The target is an acyl carrier protein from Actinomycetes: MPEGMSAAQFADYLTRSVGRAGTALDQDLPLGEQLDVDSSRLMELSIALELELGMDLPDDVDLRALSPAALYHDYRAGD

The starting binder is a nanobody: DVQLQASGGGSVQAGGSLRLSCVASQNLDNFLAHGWYRQVPGSQRERVALIYKEKTRYAGSVEGRFTISRDNAKNSIYLQMNNLKPEDSAVYYCRARGFLSYWGQGTQVTVSS

This is the structural model for those sequences.
Amino acid sequence: MPEGMSAAQFADYLTRSVGRAGTALDQDLPLGEQLDVDSSRLMELSIALELELGMDLPDDVDLRALSPAALYHDYRAGD
Amino acid sequence: DVQLQASGGGSVQAGGSLRLSCVASQNLDNFLAHGWYRQVPGSQRERVALIYKEKTRYAGSVEGRFTISRDNAKNSIYLQMNNLKPEDSAVYYCRARGFLSYWGQGTQVTVSS
């Protein structure tokens, strides 16, 4: 995660990465409950999170079950 | 049936170079992304390099020394490792990410001072 990226900027990144720019995300609601995107887009999102933001996601991560806040705070591996 | 065959490991003096290769049994376009990982016994596997389309990312400890690339015509992913250090010694694994994640069998890299 780039140093200085805010939770709001992170949420904006999430929505833009899946083609839902401008969607207001609830920070505590799982992505699967507030974004209507298919599994291929979520797979691409997981790759983008690791590649562009340096996050350290488990191989079996289920992004549908994670909130923006959980992603922002819990998977901030340093690169 | 997807198979990844990693090769190119070996022993080298510090400051030397090695090139790892990973040959897929299928067209690379069947996958979204590729990576190289390494593991020292008793430690967690470390992400070394990722490639997705034209974008790459490296672990901080190898940035500027290692380069990941792919050659679709040869169904191959490469890791060029320059200016090798003893701390780069590990088993290196390639990974292909698509609908499922596939792993190579690993290739040993040993760097002596």
């Amino acid at each position: 995660m780039p140093e200085g990226m805010s939770a709001a900027q992170f949420a904006d990144y999430l929505t833009r990465s899946v083609g839902r720019a401008g969607t207001a995300l609830d920070q505590d609601l799982p992505l699967g409950e507030q974004l209507d995107v298919d599994s291929s887009r979520l797979m691409e999102l997981s790759i983008a999170l690791e590649l562009e933001l340096g996050m350290d996601l488990p191989d079996d991560v289920d992004l549908r079950a994670l909130s923006p806040a959980a992603l922002y705070h819990d998977y901030r591996a340093g690169d | 049936d997807v198979q990844l065959q990693a090769s190119g490991g070996g022993s080298v003096q510090a400051g030397g170079s090695l090139r790892l290769s990973c040959v897929a049994s299928q067209n690379l376009d069947n996958f979204l992304a590729h990576g190289w990982y390494r593991q020292v016994p008793g430690s967690q596997r470390e992400r070394v390099a990722l490639i997705y389309k034209e974008k790459t990312r490296y672990a901080g400890s190898v940035e500027g020394r290692f380069t990941i690339s792919r050659d679709n015509a040869k169904n191959s992913i490469y890791l060029q490792m320059n200016n090798l250090k003893p701390e780069d010694s590990a088993v290196y694994y390639c990974r292909a990410r698509g609908f499922l994640s596939y792993w190579g069998q690993g290739t040993q890299v040993t760097v002596s001072s």

The site is a largely helical stretch of the target, where hydrophobic Met43, Ile47 and Leu51 lie beside acidic Glu50 and Glu52, followed by a loop running through Gly54 and Asp59. The nanobody meets it mainly with its three binding loops, CDR1, CDR2 and CDR3.

Numbering is sequential along each chain rather than by an antibody scheme, and residues are the binder's unless assigned to the target. Every structure here is a computed model, and every outcome is a prediction rather than a measurement. Each step alters the parent sequence, meaning the best design so far.

## Step 1: Positions 32, 55 and 57

Q: What happens when p.Leu32Phe in CDR1 joins p.Lys55Gly and p.Arg57Tyr in CDR2?

A: The modelled interaction gets much weaker, and no reliable pose emerges. In the parent sequence, Leu32 rests on target Met43 and Ile47, Lys55 forms a salt bridge with target Glu52, and Arg57 hydrogen-bonds to the backbone of target Leu51 and Glu52. Removing positive charges beside an acidic surface may be costly, but the changes cannot be judged separately.

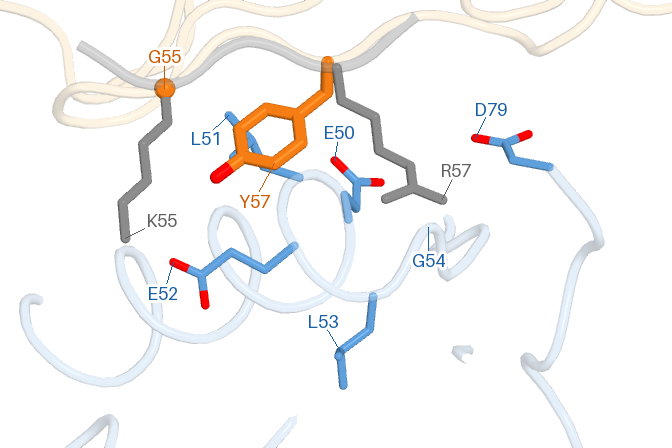
Changes p.Arg57Tyr and p.Lys55Gly are laid onto the parent's pose, with old side chains gray, new ones orange and target residues, including Leu51 and Glu52, blue. These views use one predicted model apiece and draw its polar contacts as dashes; the text follows the consensus of the predictions, so the two can differ.

## Step 2: Positions 50, 52 and 95

Q: How do p.Leu50Val and p.Tyr52Val in CDR2 fare with p.Arg95Tyr in CDR3?

A: They are predicted to diminish binding sharply, leaving the binder's placement uncertain. Leu50 originally lies against target Glu50 and Leu51, Tyr52 covers target Ile47, and Arg95 pairs with target Asp59. The shorter valines may fail to reach the helix, and tyrosine cannot supply the salt bridge.

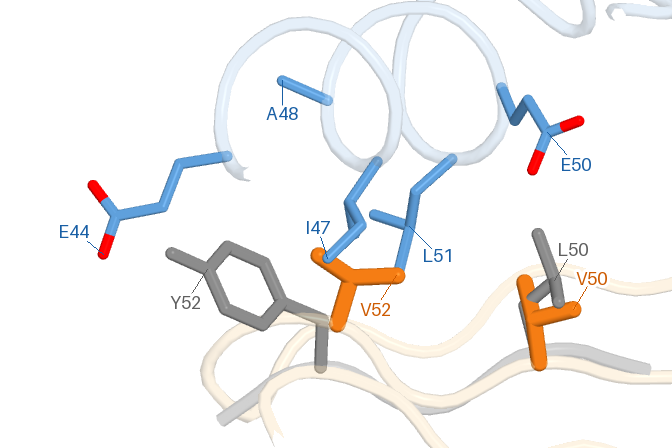
Changes p.Tyr52Val and p.Leu50Val are overlaid on the parent's pose near target Ile47, Glu50 and Leu51.

## Step 3: Position 101

Q: What does p.Ser101Val do in CDR3?

A: The modelled interaction gets much stronger, and Val101 enters the parent sequence. Serine makes no lasting contact, whereas valine sits against target Asp59. Valine cannot pair with that charge, so the benefit plausibly comes from a closer fit or from its branched side chain steadying the loop.

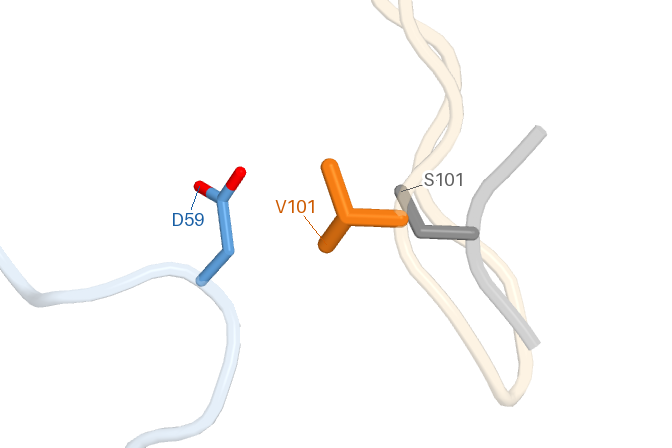
Change p.Ser101Val appears beside target Asp59.

## Step 4: Position 57

Q: What follows from p.Arg57Gln in CDR2?

A: Predicted binding diminishes, so arginine stays. Glutamine still touches target Leu51, but loses the hydrogen bonds to the target backbone at Leu51 and Glu52, along with the contact to target Gly54. Backbone oxygens near the end of a helix suit a long, positive hydrogen-bond donor, which may explain the preference.

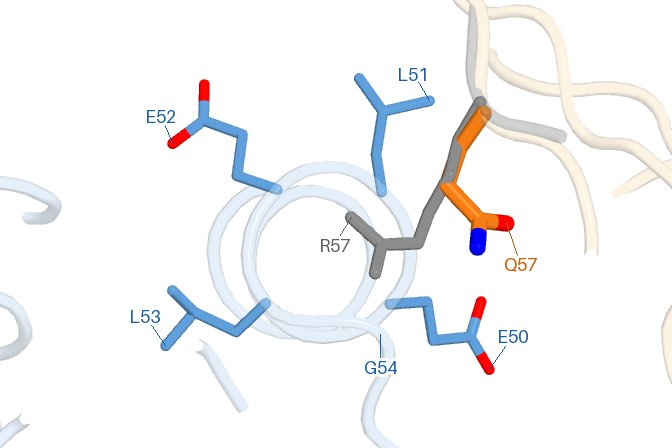
Change p.Arg57Gln is shown with target residues Glu50 through Gly54.

## Step 5: Position 97

Q: How does the design respond to p.Arg97Leu in CDR3?

A: The modelled interaction becomes far weaker, with no dependable pose. Arg97 both leans on target Ile47 and forms a salt bridge with target Glu50. Leucine offers hydrophobic surface without the charge, suggesting that this position needs both.

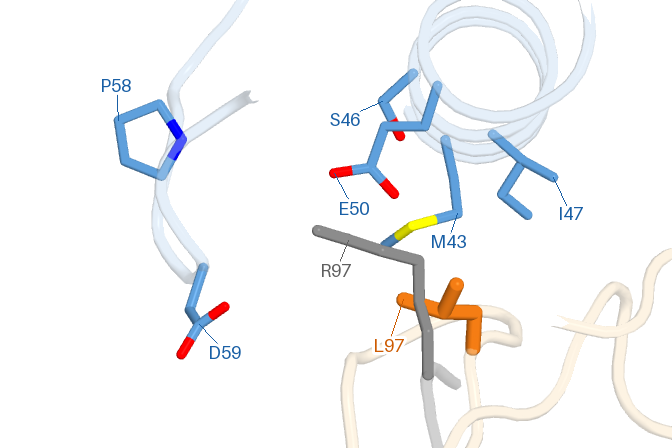
Change p.Arg97Leu is drawn near target Ser46, Ile47 and Glu50.

## Step 6: Positions 52, 97 and 101

Q: What comes of combining p.Tyr52Phe, p.Arg97Tyr and p.Val101Tyr?

A: Predicted binding drops steeply, and the binder cannot be placed reliably. In the parent sequence, Tyr52 and Arg97 meet target Ile47, while Val101 meets target Asp59. Again position 97 loses the charge that pairs with target Glu50, although crowding by the new CDR3 rings could also contribute.

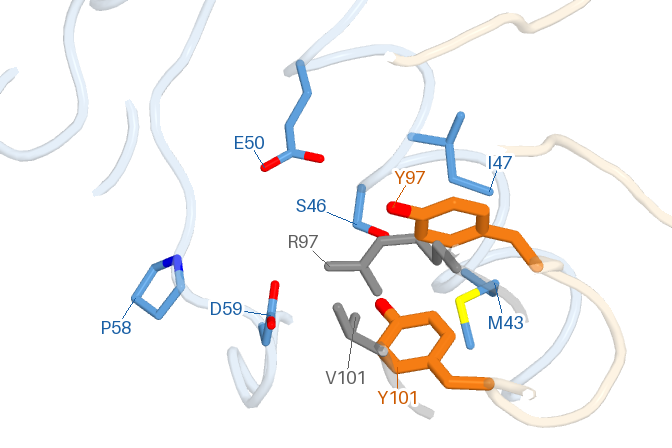
Changes p.Arg97Tyr and p.Val101Tyr appear with target Ile47, Glu50 and Asp59.

## Step 7: Position 98

Q: What is the effect of p.Gly98Leu in CDR3?

A: The modelled interaction gets weaker, and glycine is retained. Either residue only grazes target Met43, so the contacts do not explain the loss. The loop may need a backbone shape that glycine adopts more easily.

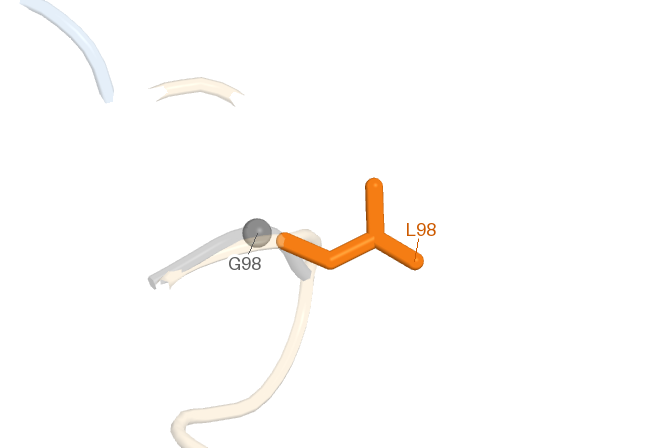
Change p.Gly98Leu is shown with no target residue close enough to draw.

## Step 8: Positions 57, 95 and 101

Q: Where do p.Arg57Tyr, p.Arg95Asn and p.Val101Lys take the design?

A: They are predicted to diminish binding greatly, and no clear pose remains. The set replaces Arg57, which bonds to the target backbone, Arg95, which now bridges target Glu50 and Asp59, and Val101, which adjoins that aspartate. A lysine near an acid might seem attractive, but it does not rescue this combination.

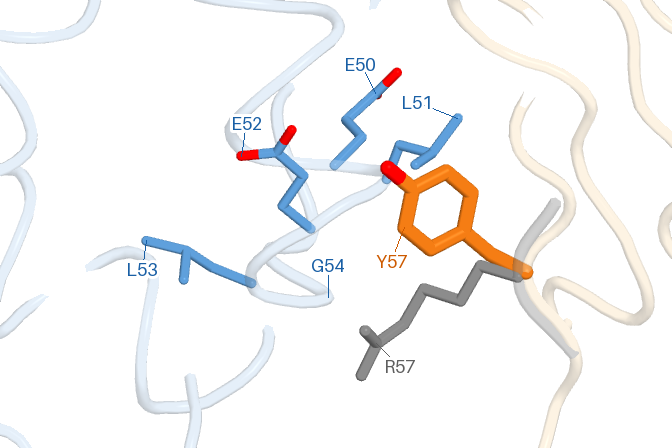
Change p.Arg57Tyr is laid onto the parent's pose beside target Leu51, Glu52 and Gly54.

## Step 9: Positions 32, 52 and 97

Q: What happens with a change in each loop, p.Leu32Val, p.Tyr52Gln and p.Arg97Lys?

A: The set is predicted to boost binding, and all three join the parent sequence. Val32 keeps leucine's contacts with target Met43 and Ile47. Gln52 only brushes target Ile47 and Leu51, whereas tyrosine lies firmly against the former. Lys97 preserves the contact with target Ile47 and the salt bridge to target Glu50, and makes a hydrogen bond to target Ser46.

Elsewhere, Phe99 gains contacts with target Ser39 and Ser40. Smaller side chains may let the loops settle more closely, though no single change can take the credit.

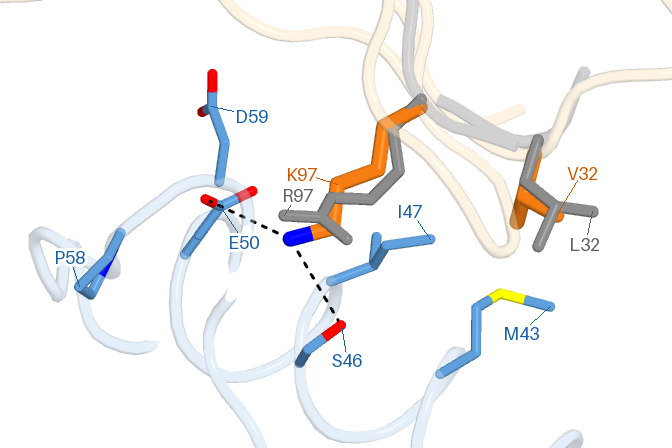
Changes p.Arg97Lys and p.Leu32Val are shown with target Met43, Ser46, Ile47 and Glu50.

## Step 10: Position 55

Q: How does p.Lys55Arg in CDR2 fare?

A: The modelled interaction gets much weaker. Arginine keeps lysine's contact with target Leu51 and salt bridge with target Glu52, and also presses against that glutamate. However, Phe99 loses touch with target Ser40. This could reflect a shift of the binder, but the contacts hardly account for so large a loss.

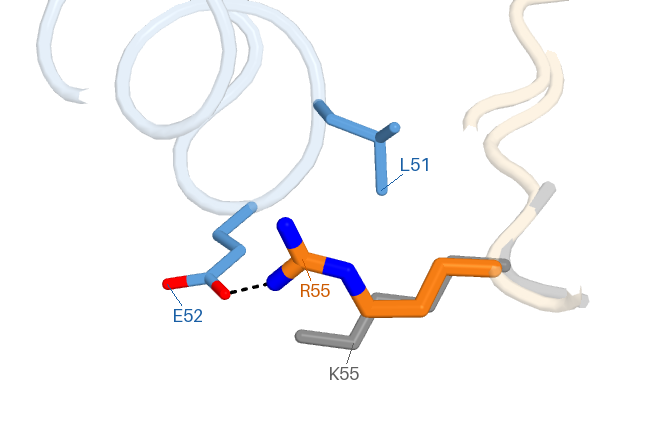
Change p.Lys55Arg appears beside target Leu51 and Glu52.

## Step 11: Positions 33, 57 and 59

Q: What do p.Ala33Val in CDR1 and p.Arg57Glu and p.Ala59Leu in CDR2 do together?

A: Predicted binding falls a long way, with no trustworthy pose. In the parent sequence, Ala33 touches target Ile47 and Ala59 skims target Asp79, with which Arg57 now also forms a salt bridge. Glutamate at 57 would face that acid and the target's backbone oxygens, making repulsion a likely but unisolated cause.

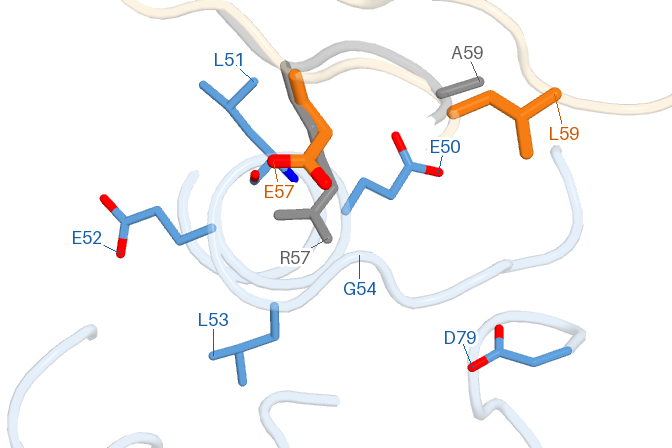
Changes p.Arg57Glu and p.Ala59Leu are drawn with target Leu51, Glu52, Gly54 and Asp79.

## Step 12: Position 98

Q: What does CDR3 make of p.Gly98Pro?

A: The modelled interaction is far weaker, and the complex has no settled arrangement. Gly98 scarcely reaches target Met43, so little direct contact is at stake. Since leucine also fares poorly and proline restricts the backbone further, glycine's conformational freedom probably matters.

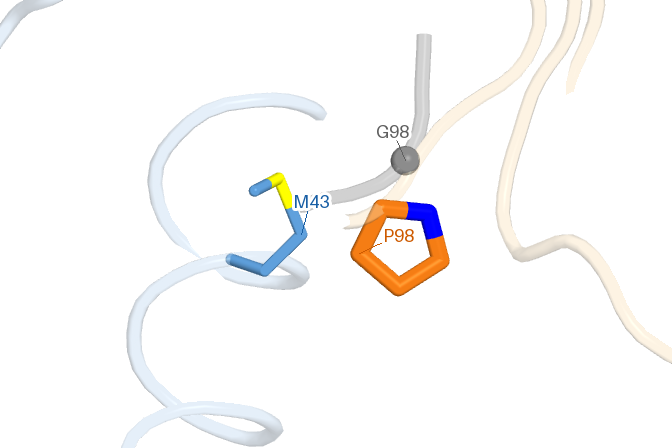
Change p.Gly98Pro is shown near target Met43.

## Step 13: Position 57

Q: What happens when p.Arg57Tyr is made alone?

A: It is predicted to diminish binding severely, leaving no reliable pose. Tyrosine lacks the charge to pair with target Asp79 and is unlikely to reproduce arginine's hydrogen bonds to the backbone of target Leu51 and Glu52. This change may therefore contribute to the losses in steps 1 and 8.

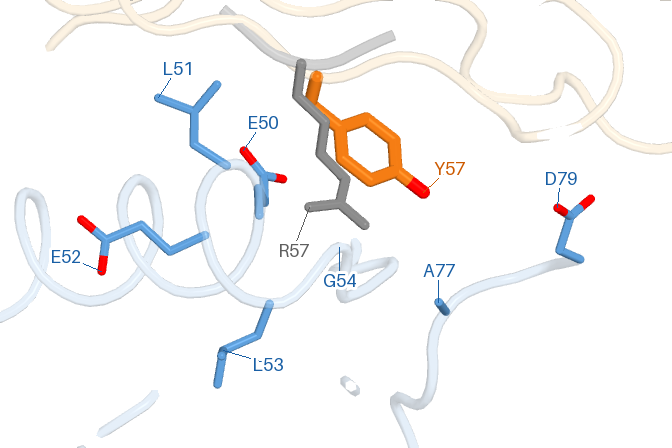
Change p.Arg57Tyr appears with target Leu51, Glu52, Gly54 and Asp79.

## Step 14: Position 57

Q: And what of a smaller ring, with p.Arg57His?

A: Again the modelled interaction gets much weaker, and the pose is uncertain. Histidine can donate hydrogen bonds, but it is short and usually neutral. Arginine's hold on the end of the target helix seems to need reach and charge together.

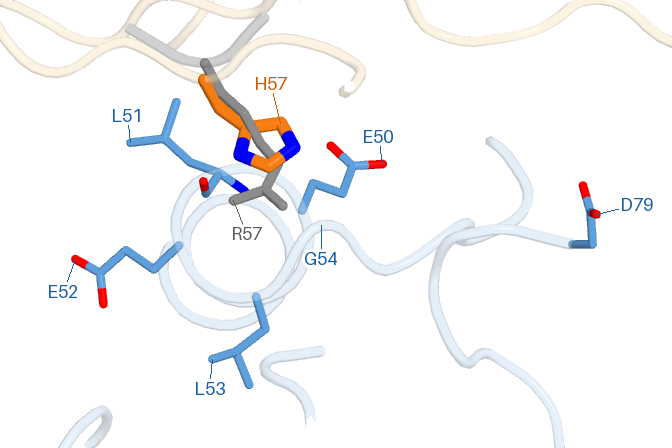
Change p.Arg57His is drawn beside target residues Glu50 through Gly54 and Asp79.

## Step 15: Position 50

Q: What results from p.Leu50Phe in CDR2?

A: Predicted binding diminishes, so leucine stays. Both side chains lie against target Glu50 and Leu51, and the contacts alone give no reason for the difference. A flat, rigid ring may fit this part of the helix less comfortably.

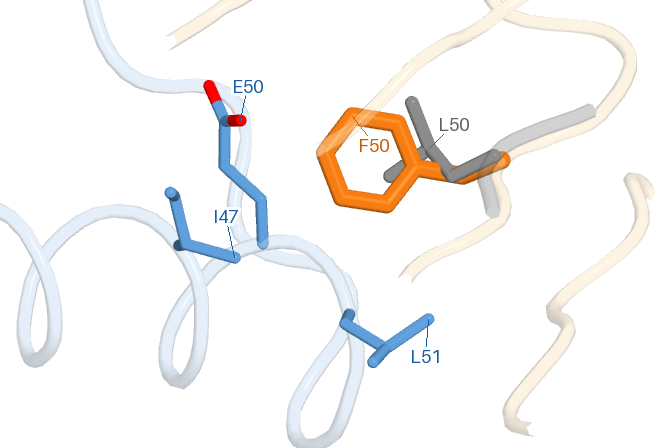
Change p.Leu50Phe is shown with target Ile47, Glu50 and Leu51.

## Step 16: Position 58

Q: How does p.Tyr58Lys in CDR2 affect the design?

A: The modelled interaction weakens greatly. Tyrosine only skims target Asp79, and lysine finds no steady partner. Farther away, Gln52 closes onto target Ile47, but Lys97 loses its salt bridge with target Glu50 and Phe99 leaves target Ser40. Tyr58 may thus support the binder's shape despite making little contact itself.

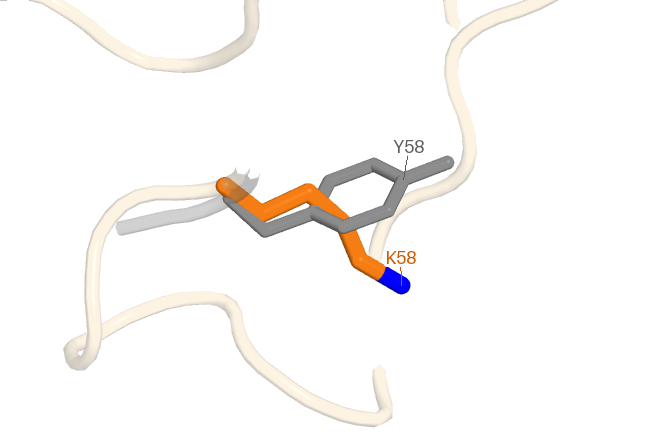
Change p.Tyr58Lys is shown with no target residue near enough to include.

## Step 17: Position 32

Q: What does p.Val32Trp bring to CDR1?

A: It is predicted to diminish binding substantially. Tryptophan keeps valine's contacts with target Met43 and Ile47 and extends to target Ser40 and Glu44. Meanwhile, Phe99 loses target Ser39, Ser40 and Met43. The large ring appears to win its new contacts by displacing a useful neighbour.

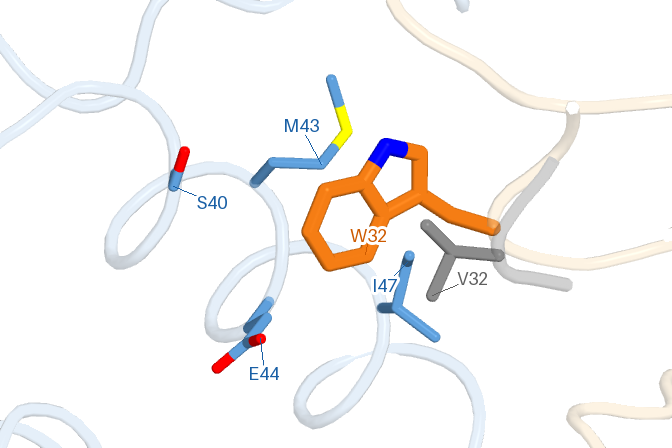
Change p.Val32Trp appears among target Ser40, Met43, Glu44 and Ile47.

## Step 18: Position 33

Q: What does p.Ala33Leu do at the next position along?

A: The modelled interaction gets stronger, and Leu33 joins the parent sequence. Alanine reaches only target Ile47, while leucine also meets target Glu50 and Leu51. The longer hydrophobic side chain probably fills spare room against the helix.

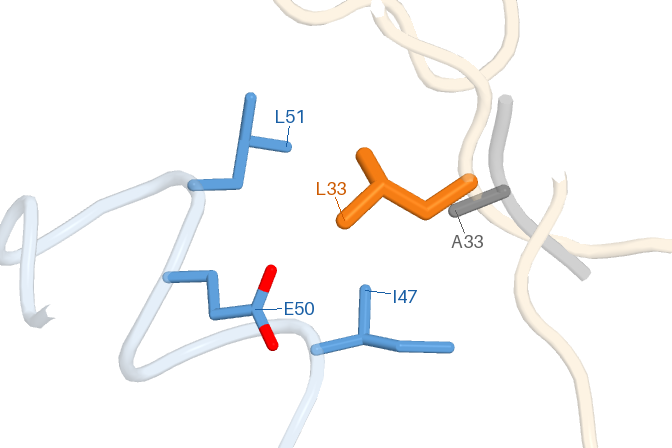
Change p.Ala33Leu is drawn with target Ile47, Glu50 and Leu51.

## Step 19: Positions 30, 32 and 55

Q: How do p.Asn30Gly and p.Val32Leu in CDR1 combine with p.Lys55Arg?

A: Predicted binding is essentially unchanged, and the parent sequence stands. Neither residue at position 30 holds a contact, Leu32 gives up valine's contacts with target Met43 and Ile47, and Arg55 engages target Leu51 and Glu52 as lysine does. Because p.Lys55Arg alone is so costly in step 10, its effect seems to depend on the surrounding sequence, for reasons these contacts do not reveal.

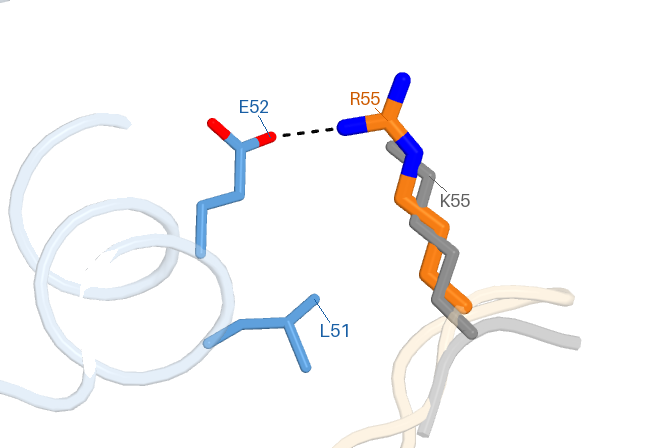
Change p.Lys55Arg is shown next to target Leu51 and Glu52.

## The resulting design

The best design overall has this sequence: DVQLQASGGGSVQAGGSLRLSCVASQNLDNFVLHGWYRQVPGSQRERVALIQKEKTRYAGSVEGRFTISRDNAKNSIYLQMNNLKPEDSAVYYCRAKGFLVYWGQGTQVTVSS

It carries p.Leu32Val, p.Ala33Leu, p.Tyr52Gln, p.Arg97Lys and p.Ser101Val. Its modelled interaction is much stronger than the starting design's, and its interface is predicted with confidence.

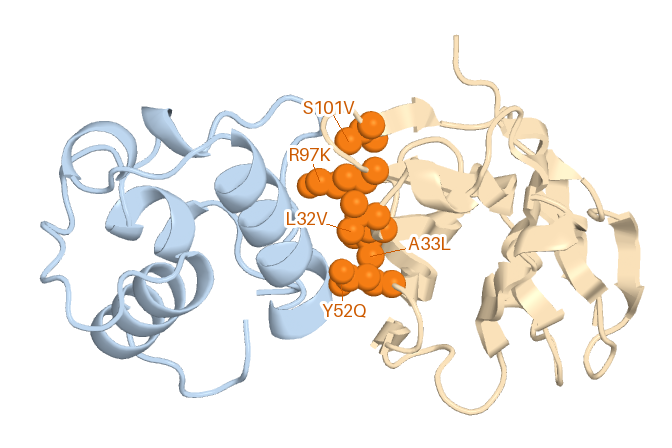
The whole final complex shows the target in pale blue and the binder in pale orange, with side chains that differ from the start as orange spheres.

The predictions favor medium-sized hydrophobic side chains over the target's Met43, Ile47 and Leu51. Val32, Leu33 and Leu50 supply them, with Gln52 alongside on target Leu51. At one edge, aromatic Phe99 covers target Ser39, Ser40 and Met43. At target Asp59, compact Val101 provides a close fit and framework Trp103 a hydrogen bond.

Around this core, they favor long, positive side chains. Lys97 pairs with target Glu50 and hydrogen-bonds to target Ser46, Arg95 bridges target Glu50 and Asp59, Lys55 pairs with target Glu52, and framework Arg47 pairs with target Asp56. Arg57 holds the target backbone at the helix end, and no replacement tried matches it.

The predictions argue against removing the charge at 57 or 97, placing bulky rings at 32 or 50, and replacing Gly98 or Tyr58, which seem to shape the binder while hardly touching the target. They favor adding bulk where there appears to be room, as at 33 and 101, while keeping the surrounding charge pairs intact.